The target is the bacterial very short patch repair endonuclease.

Target sequence: MADVHTSEVRSKNMRAIRTRDTAIERHLAALLTDLGLHYRLQDKTLPGRPDFILPEWRAIIFVHGCFWHGHHCHLFKLPATRTAFWQGKIDSNIARDRRHVEELTASGWRVLLVWECAMRGKTRLEQRAISSRLEEWICAAVGNGEIDECGIRQL

Starting minibinder sequence: MESPLEILEEEAMEFIEGRATPEHIRRARSALERIRREYRLTPEEEEIIRELEELIEEARRAPGGIPSEDLGSKIFYLAWLLIRFLEAR

Predicted complex (target, then binder):
Amino acid sequence: MADVHTSEVRSKNMRAIRTRDTAIERHLAALLTDLGLHYRLQDKTLPGRPDFILPEWRAIIFVHGCFWHGHHCHLFKLPATRTAFWQGKIDSNIARDRRHVEELTASGWRVLLVWECAMRGKTRLEQRAISSRLEEWICAAVGNGEIDECGIRQL
Amino acid sequence: MESPLEILEEEAMEFIEGRATPEHIRRARSALERIRREYRLTPEEEEIIRELEELIEEARRAPGGIPSEDLGSKIFYLAWLLIRFLEAR
Repeated sequence: MADVHTSEVRSKNMRAIRTRDTAIERHLAALLTDLGLHYRLQDKTLPGRPDFILPEWRAIIFVHGCFWHGHHCHLFKLPATRTAFWQGKIDSNIARDRRHVEELTASGWRVLLVWECAMRGKTRLEQRAISSRLEEWICAAVGNGEIDECGIRQL
Repeated sequence: MESPLEILEEEAMEFIEGRATPEHIRRARSALERIRREYRLTPEEEEIIRELEELIEEARRAPGGIPSEDLGSKIFYLAWLLIRFLEAR
């Protein structure tokens, strides 16, 4: 996919959509756009390079793959091969994720984690439900949150 | 004989460890083709396979047969996800 460099890119600090952006990242971007919310992508200057930054709301969204970030849901199962290797890698990712959320919160950001199981597979939430929860959290919530296959909850 | 899911998992680990020899590439591709034959795939599963095929081709072209760890991790992740979808049936 070619990147895009326009005057809008200059004003939005937007990156070309990468070939490695997951389908769920692209889907979430479309939902935010449809809601009319202004966002920036993948800010490398912030802890954890958040997938979405909504400065007007002091809000950050991370999109997490359930396997890689250790979310215990139907999409998560440790591989039978090299199990100790994977356990260590996932534990390290979880610890790093926690540090990033703590750092962002200390800097005055609100953080939302959106888990892959909410966006993909047979347990995914209805699009209207995801959109409604995104808008409510971004525009009105006070603390950090997460959305998974069971809905939204406070962290 | 190993199932195509077992083969795919094994070859994904080889890519993470930086090995994309012709044999590993062939086994991974064959496993995906067997999955297409042996399973009735959803559109979402078909898209995952198409992305895997593109990433495996990228690994094949890696200098010296050594794909980056990032590329290997992407291949493993999608293979793992596909396996989870297929085993949930």

Every structure described here, and every gain or loss in binding, is a computational estimate rather than a measurement.

## Design 1: F76M and W80F

Both mutations lie in binder helix 4. The binder's F76 rests against target F67, P79 and W86, while its W80 contacts target F67, L75 and F76 and hydrogen-bonds to the backbone of target K77.

In this mutant, predicted target binding is diminished, and the starting design remains the incumbent. No reliable binding mode emerges. Smaller side chains may fill this hydrophobic surface less well, and phenylalanine cannot supply tryptophan's hydrogen bond.

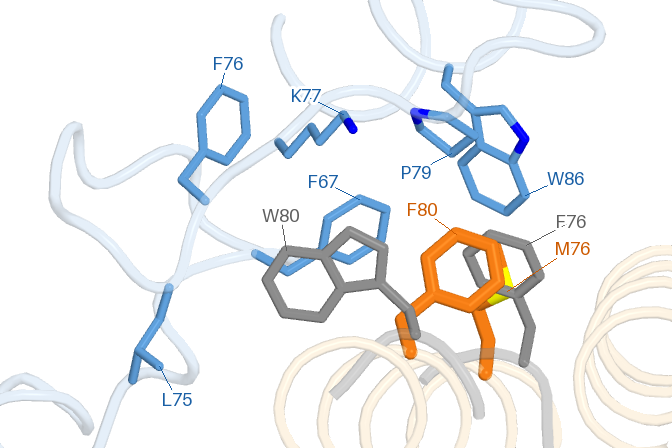
W80F and F76M near target F67, L75, F76, K77, P79 and W86, with old side chains gray, new ones orange and target residues blue. Each close-up shows one of several predicted models, with close polar atoms joined by dashes; the description keeps to bonds found in a majority of the models.

## Design 2: E9Q and Y77F

Binder E9, in helix 1, hydrogen-bonds to target T81, and binder Y77, in helix 4, to target E116.

The variant is predicted to bind less tightly than the incumbent, and its placement is uncertain. Y77F removes the hydroxyl that bonds to E116 and E9Q removes a charge; either could account for the loss.

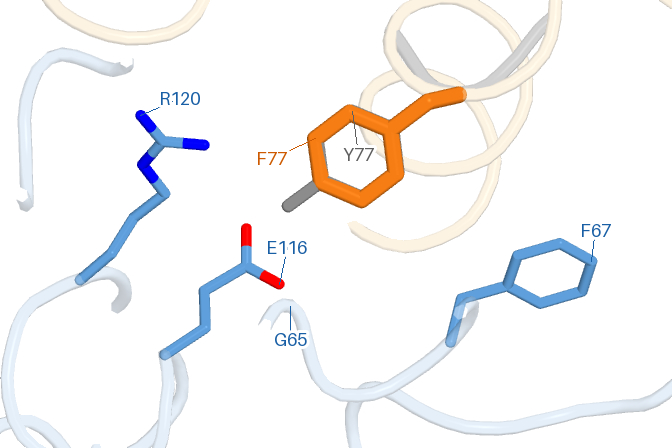
Y77F laid onto the incumbent's pose, near target F67, E116 and R120.

## Design 3: E69D and A88Y

In binder helix 4, E69 forms a salt bridge with target K89, and A88 only grazes target K122.

The pair leaves the binder's predicted hold tighter, and this design becomes the incumbent. D69 gives up the salt bridge and just brushes target N13, while Y88 lies against target H74 and K122. Elsewhere, binder E9 gains a hydrogen bond to the backbone of target A80, and binder E87 a salt bridge with target K77. The benefit may be partly indirect, and neither mutation can be credited alone.

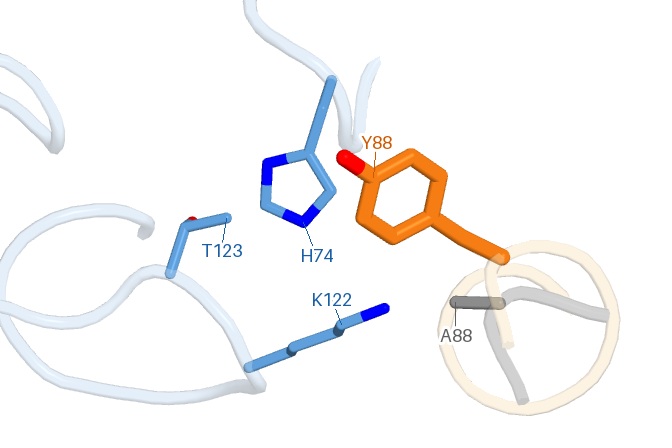
A88Y beside target H74, K122 and T123.

## Design 4: M13Q and F76M

Binder M13, in helix 1, contacts target R82 and W86. Binder F76 also meets W86, along with target F67 and P79.

Predicted binding for this variant is far weaker than the incumbent's, with no dependable pose. A polar glutamine and the loss of an aromatic ring plausibly erode the hydrophobic cover that two helices give W86.

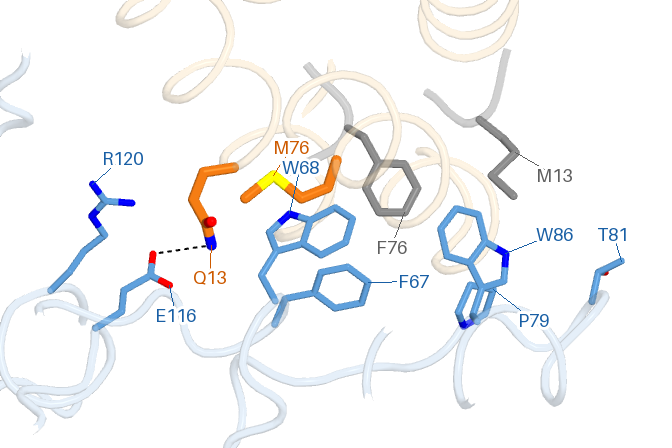
F76M and M13Q among target F67, W68, P79, T81 and W86.

## Design 5: D69E and F85Y

Binder D69 lightly touches target N13. Binder F85, in helix 4, sits against target L75, R120 and G121.

The computed outcome is a large loss of binding, and the binder cannot be placed with confidence. Since the starting design accommodates E69, suspicion falls on F85Y, whose hydroxyl may lack room or a polar partner.

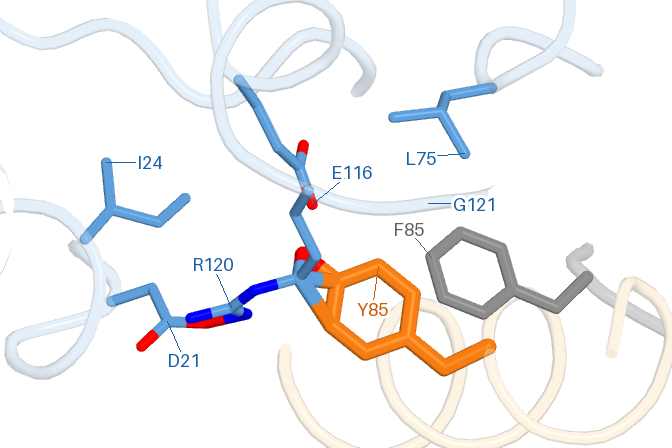
F85Y near target L75, E116, R120 and G121.

## Design 6: M13F and I16F

On binder helix 1, M13 contacts target R82 and W86, and I16 contacts target M14 and W86.

Predicted target binding is enhanced in this mutant, which becomes the incumbent. F13 keeps its predecessor's partners and adds target F85, while F16 reaches target W68, F85, W86 and K89. Binder E9 gains a hydrogen bond to target T81 and binder S73 a contact with W68, although binder E17 loses its salt bridge to R82. The two rings probably suit this aromatic patch by covering more of it than the aliphatic side chains do.

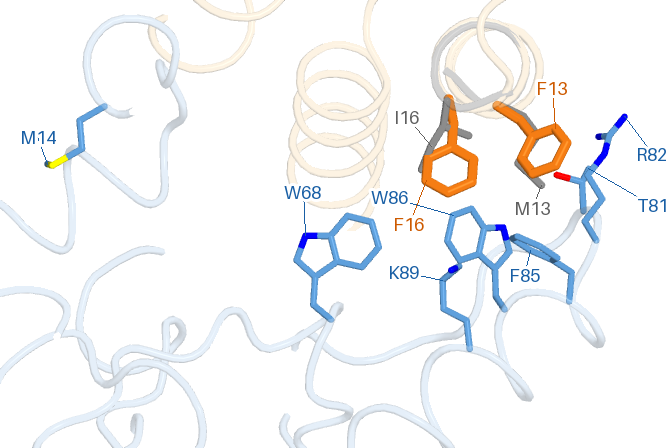
I16F and M13F with target M14, W68, R82, F85, W86 and K89.

## Design 7: E9D and E58L

Binder E9 lies against target P79 and hydrogen-bonds to target T81 and the A80 backbone. Binder E58, in helix 3, has no consistent target contact.

The modelled complex is much less tight than the incumbent's. D9 retains only the T81 bond, and L58 also lacks a steady partner. Aspartate seems too short to engage the whole loop despite having the same charge, though an effect of E58L on the binder itself cannot be excluded.

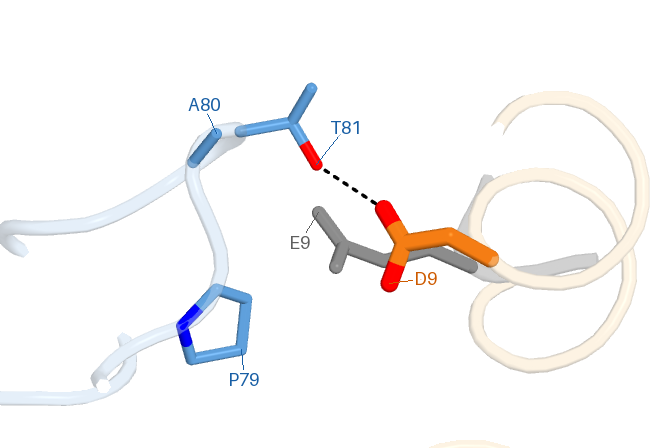
E9D beside target P79, A80 and T81.

## Design 8: D70E and Y88A

In binder helix 4, D70 makes no lasting target contact, while Y88 leans on target H74 and K122.

These mutations leave the predicted hold tighter, and both pass into the new incumbent. E70 still has no steady partner, and the restored A88 only skims H74. Binder E9 and F13 now press against target T81, while binder E44 loses its packing against target R120. The contacts at the mutated positions do not explain the gain, but the ring at 88 appears dispensable.

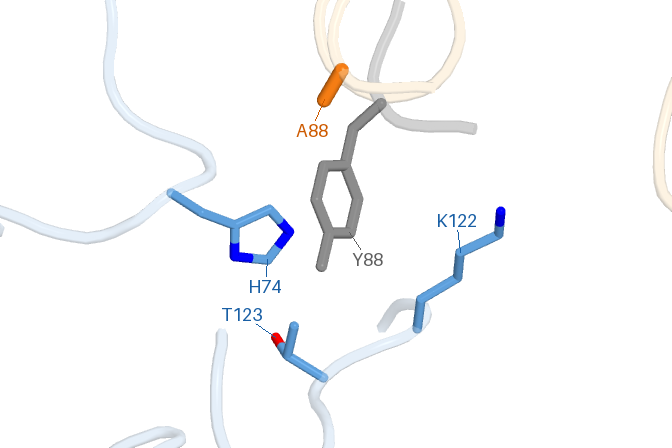
Y88A near target H74, K122 and T123.

## Design 9: E10L and S73Y

Binder E10, in helix 1, grazes target T81, and binder S73, in helix 4, rests against target W68.

This variant's computed binding is weaker than the incumbent's. L10 stays marginal, whereas Y73 spreads across target I17, T19, F67, W68 and W86. Binder Y77 loses its own contact with W68, so the new ring may be crowding out a useful neighbor. A wider footprint need not improve a design.

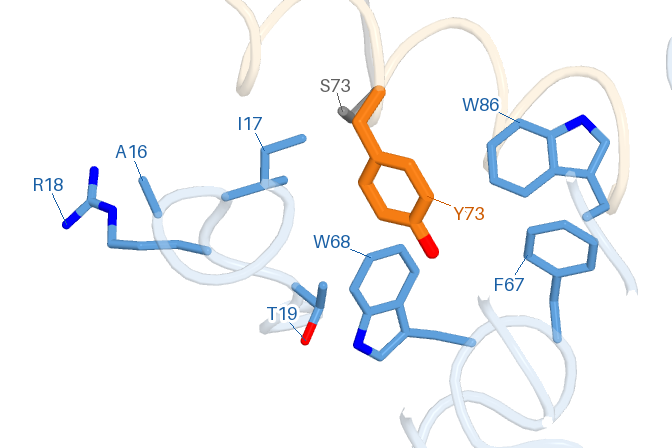
S73Y among target I17, T19, F67, W68 and W86.

## Design 10: E44K and D69N

Binder E44, in helix 3, hydrogen-bonds to the backbone of target G121. Binder D69 brushes target K12 and N13.

The predicted outcome is a loss of binding relative to the incumbent. K44 has no stable contact, and N69 remains peripheral, near target N13 and R15. Binder E9 and F13 also lose packing against target T81, as does binder R84 against target L75. Lysine's inability to accept the backbone hydrogen bond is one likely contributor.

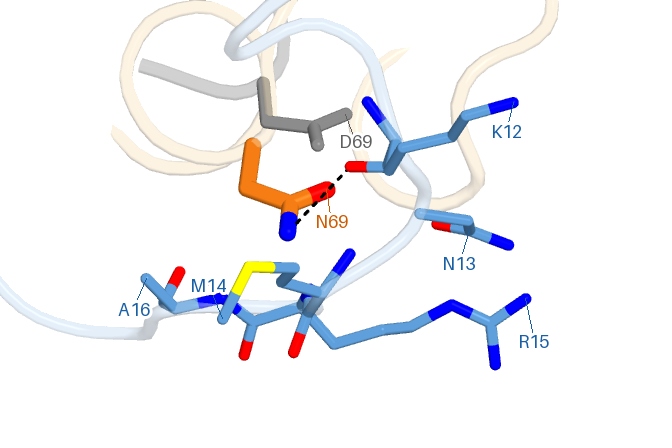
D69N alongside target K12, N13 and R15.

## Design 11: F13Y and F16Y

Binder F13 contacts target T81, R82, F85 and W86, and binder F16 contacts target I17, F85 and W86.

With both tyrosines, predicted target binding is diminished. The rings stay on target F85 and W86, but Y13 loses T81 and Y16 trades I17 for target W68. The added hydroxyls may shift the rings or be costly to bury.

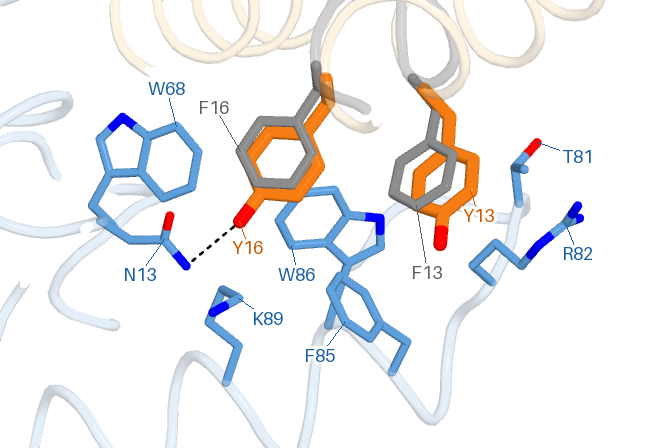
F16Y and F13Y with target W68, T81, R82, F85 and W86.

## Design 12: F13L and S73D

Binder F13 spans target T81, R82, F85 and W86, while binder S73 touches target W68.

The variant is expected to bind far less tightly than the incumbent. L13 keeps T81 and R82 but misses both aromatic partners, and D73 leaves W68 for a salt bridge with target R15. Binder E17 also pairs with R82 again. The new salt bridges apparently cannot make up for the lost packing against the target's rings.

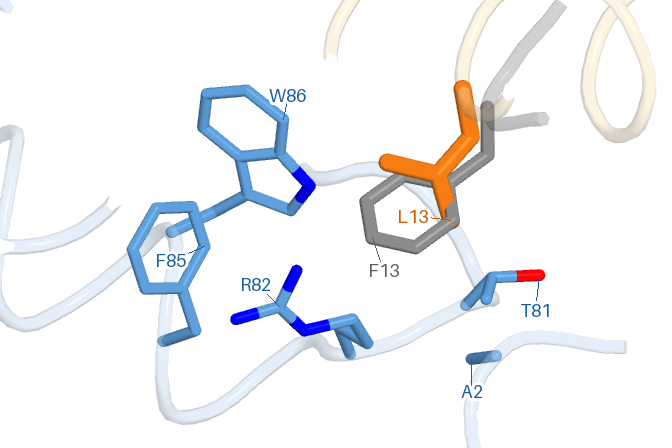
F13L near target T81, R82, F85 and W86.

## Design 13: E9R and F13Y

Binder E9 nestles against target P79 and T81, hydrogen-bonding to the A80 and T81 backbone and the T81 side chain. Binder F13 lies next to it, on target T81, R82, F85 and W86.

The pair leaves the predicted hold much looser, with no trustworthy pose. Arginine reverses the charge and puts hydrogen-bond donors where the loop seems to need an acceptor, and the tyrosine may add to the cost.

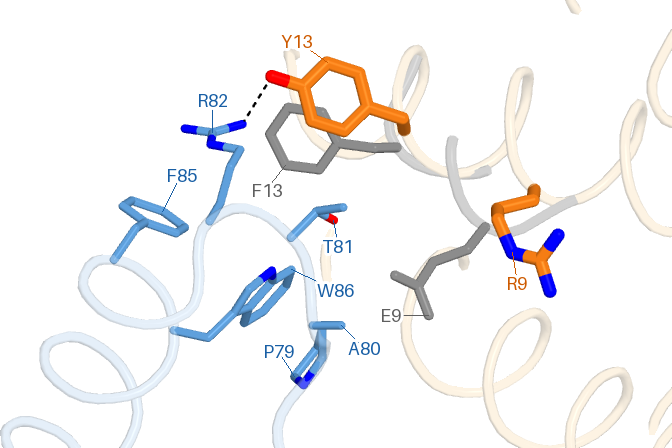
F13Y and E9R with target P79, A80, T81, R82, F85 and W86.

## Design 14: E17D and Y77H

Binder E17, in helix 1, only just reaches target N13. Binder Y77 contacts target W68 and E116 and hydrogen-bonds to the latter.

Here the modelled binding is far weaker than the incumbent's. H77 keeps the W68 contact and the hydrogen bond but no longer packs against E116. D17 forms a salt bridge with target R82 while approaching the like charge of target E8. The pose shifts, and binder E9 loses target P79 and both backbone hydrogen bonds, which may outweigh the contacts gained elsewhere.

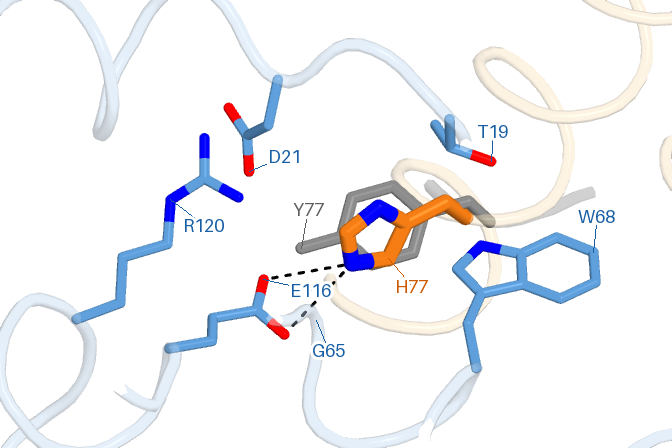
Y77H near target D21, W68, E116 and R120.

## Design 15: E9R and R84K

Binder E9 grips the target loop from P79 to T81. Binder R84, in helix 4, lies along target L75 and K77 and hydrogen-bonds to the L75 backbone.

The computed outcome is a large loss of binding, and the arrangement of the complex is uncertain. Lysine keeps the charge but lacks arginine's broad hydrogen-bonding group. Its effect is unclear, however, because E9R also features in the large loss of design 13.

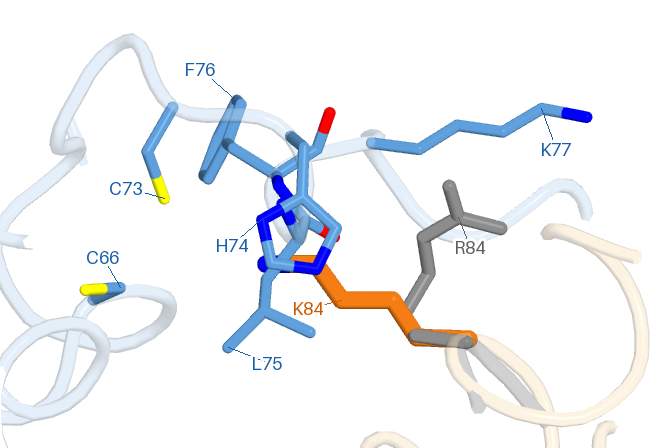
R84K laid onto the incumbent's pose, near target H74, L75, F76 and K77.

## Design 16: E9H and F85W

Binder E9 hydrogen-bonds to target A80 and T81, and binder F85 fits against target L75, R120 and G121.

Predicted target binding is sharply diminished in this mutant, and no convincing pose emerges. Histidine probably cannot reproduce the carboxylate's bonds, and tryptophan may be too bulky for its site. The two effects cannot be separated.

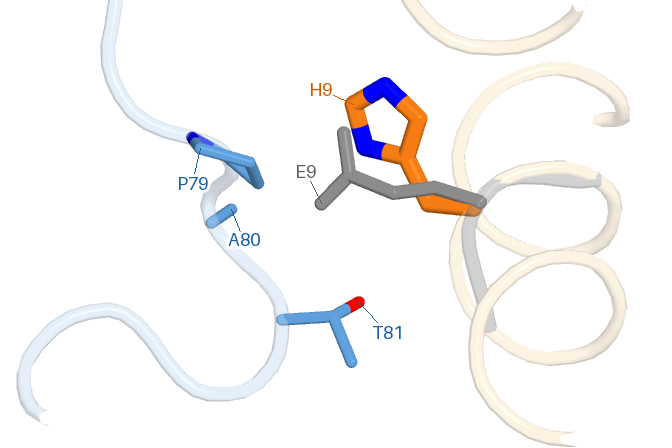
E9H laid onto the incumbent's pose, beside target P79, A80 and T81.

## Design 17: F13Y and E44Q

Binder F13 covers target T81, R82, F85 and W86, and binder E44 bonds to the backbone of target G121.

The complex is predicted to be far less tight than the incumbent's, and its geometry is too uncertain to supply an explanation. Neutral glutamine may be a poorer acceptor for G121, compounding any penalty from the hydroxyl at position 13.

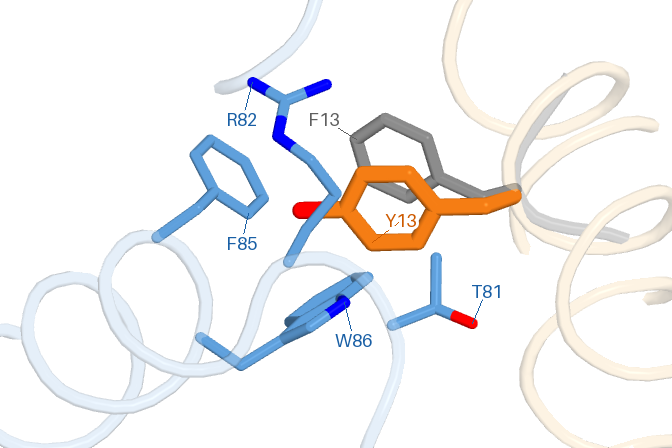
F13Y laid onto the incumbent's pose, near target T81, R82, F85 and W86.

## The resulting binder

Design 8 is the best overall. It differs from the start by M13F, I16F, E69D and D70E, and is predicted to bind far better, through a confidently modelled interface.

Final sequence: MESPLEILEEEAFEFFEGRATPEHIRRARSALERIRREYRLTPEEEEIIRELEELIEEARRAPGGIPSDELGSKIFYLAWLLIRFLEAR

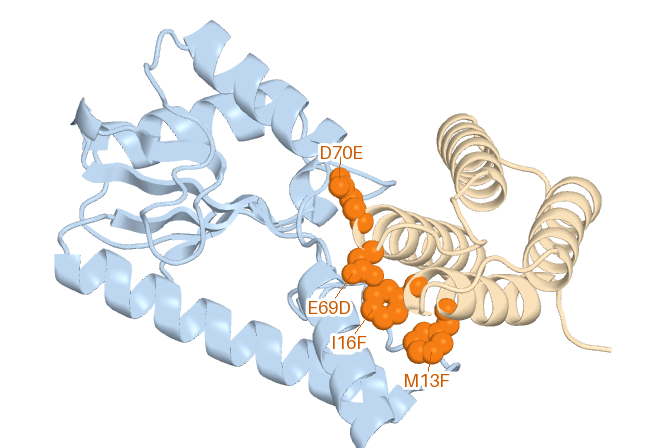
The whole final complex, with the target pale blue, the binder pale orange and the side chains changed by M13F, I16F, E69D and D70E as orange spheres.

## What the target wants

On binder helix 1, the predictions favor glutamate at 9, with the reach and hydrogen-bond acceptors to engage target P79 through T81. Every design with glutamine, aspartate, arginine or histidine there fares worse. They also favor phenylalanines at 13 and 16 over target F85 and W86; designs with tyrosine at these positions, or leucine or glutamine at 13, lose ground.

On binder helix 4, the favored aromatic set is F76 against target F67, P79 and W86; Y77 bonded to target E116; W80 on target F67, L75 and F76; and F85 against target L75, R120 and G121. Binder L81 adds contact with target R120, and a small serine is preferred at 73, beside target W68. Polar support comes from binder E44 and R84, which bond to the target backbone at G121 and L75 respectively, and from binder E87, which pairs with target K77. Binder positions 69, 70 and 88 make little direct contact.

Because the mutations come in pairs, each single-position preference is an inference. Together, the predictions favor preserving the backbone hydrogen bonds and closely fitted rings, and they argue against enlarging binder positions 73 or 85, shrinking 76, 77 or 80, or trading aromatic packing for salt bridges.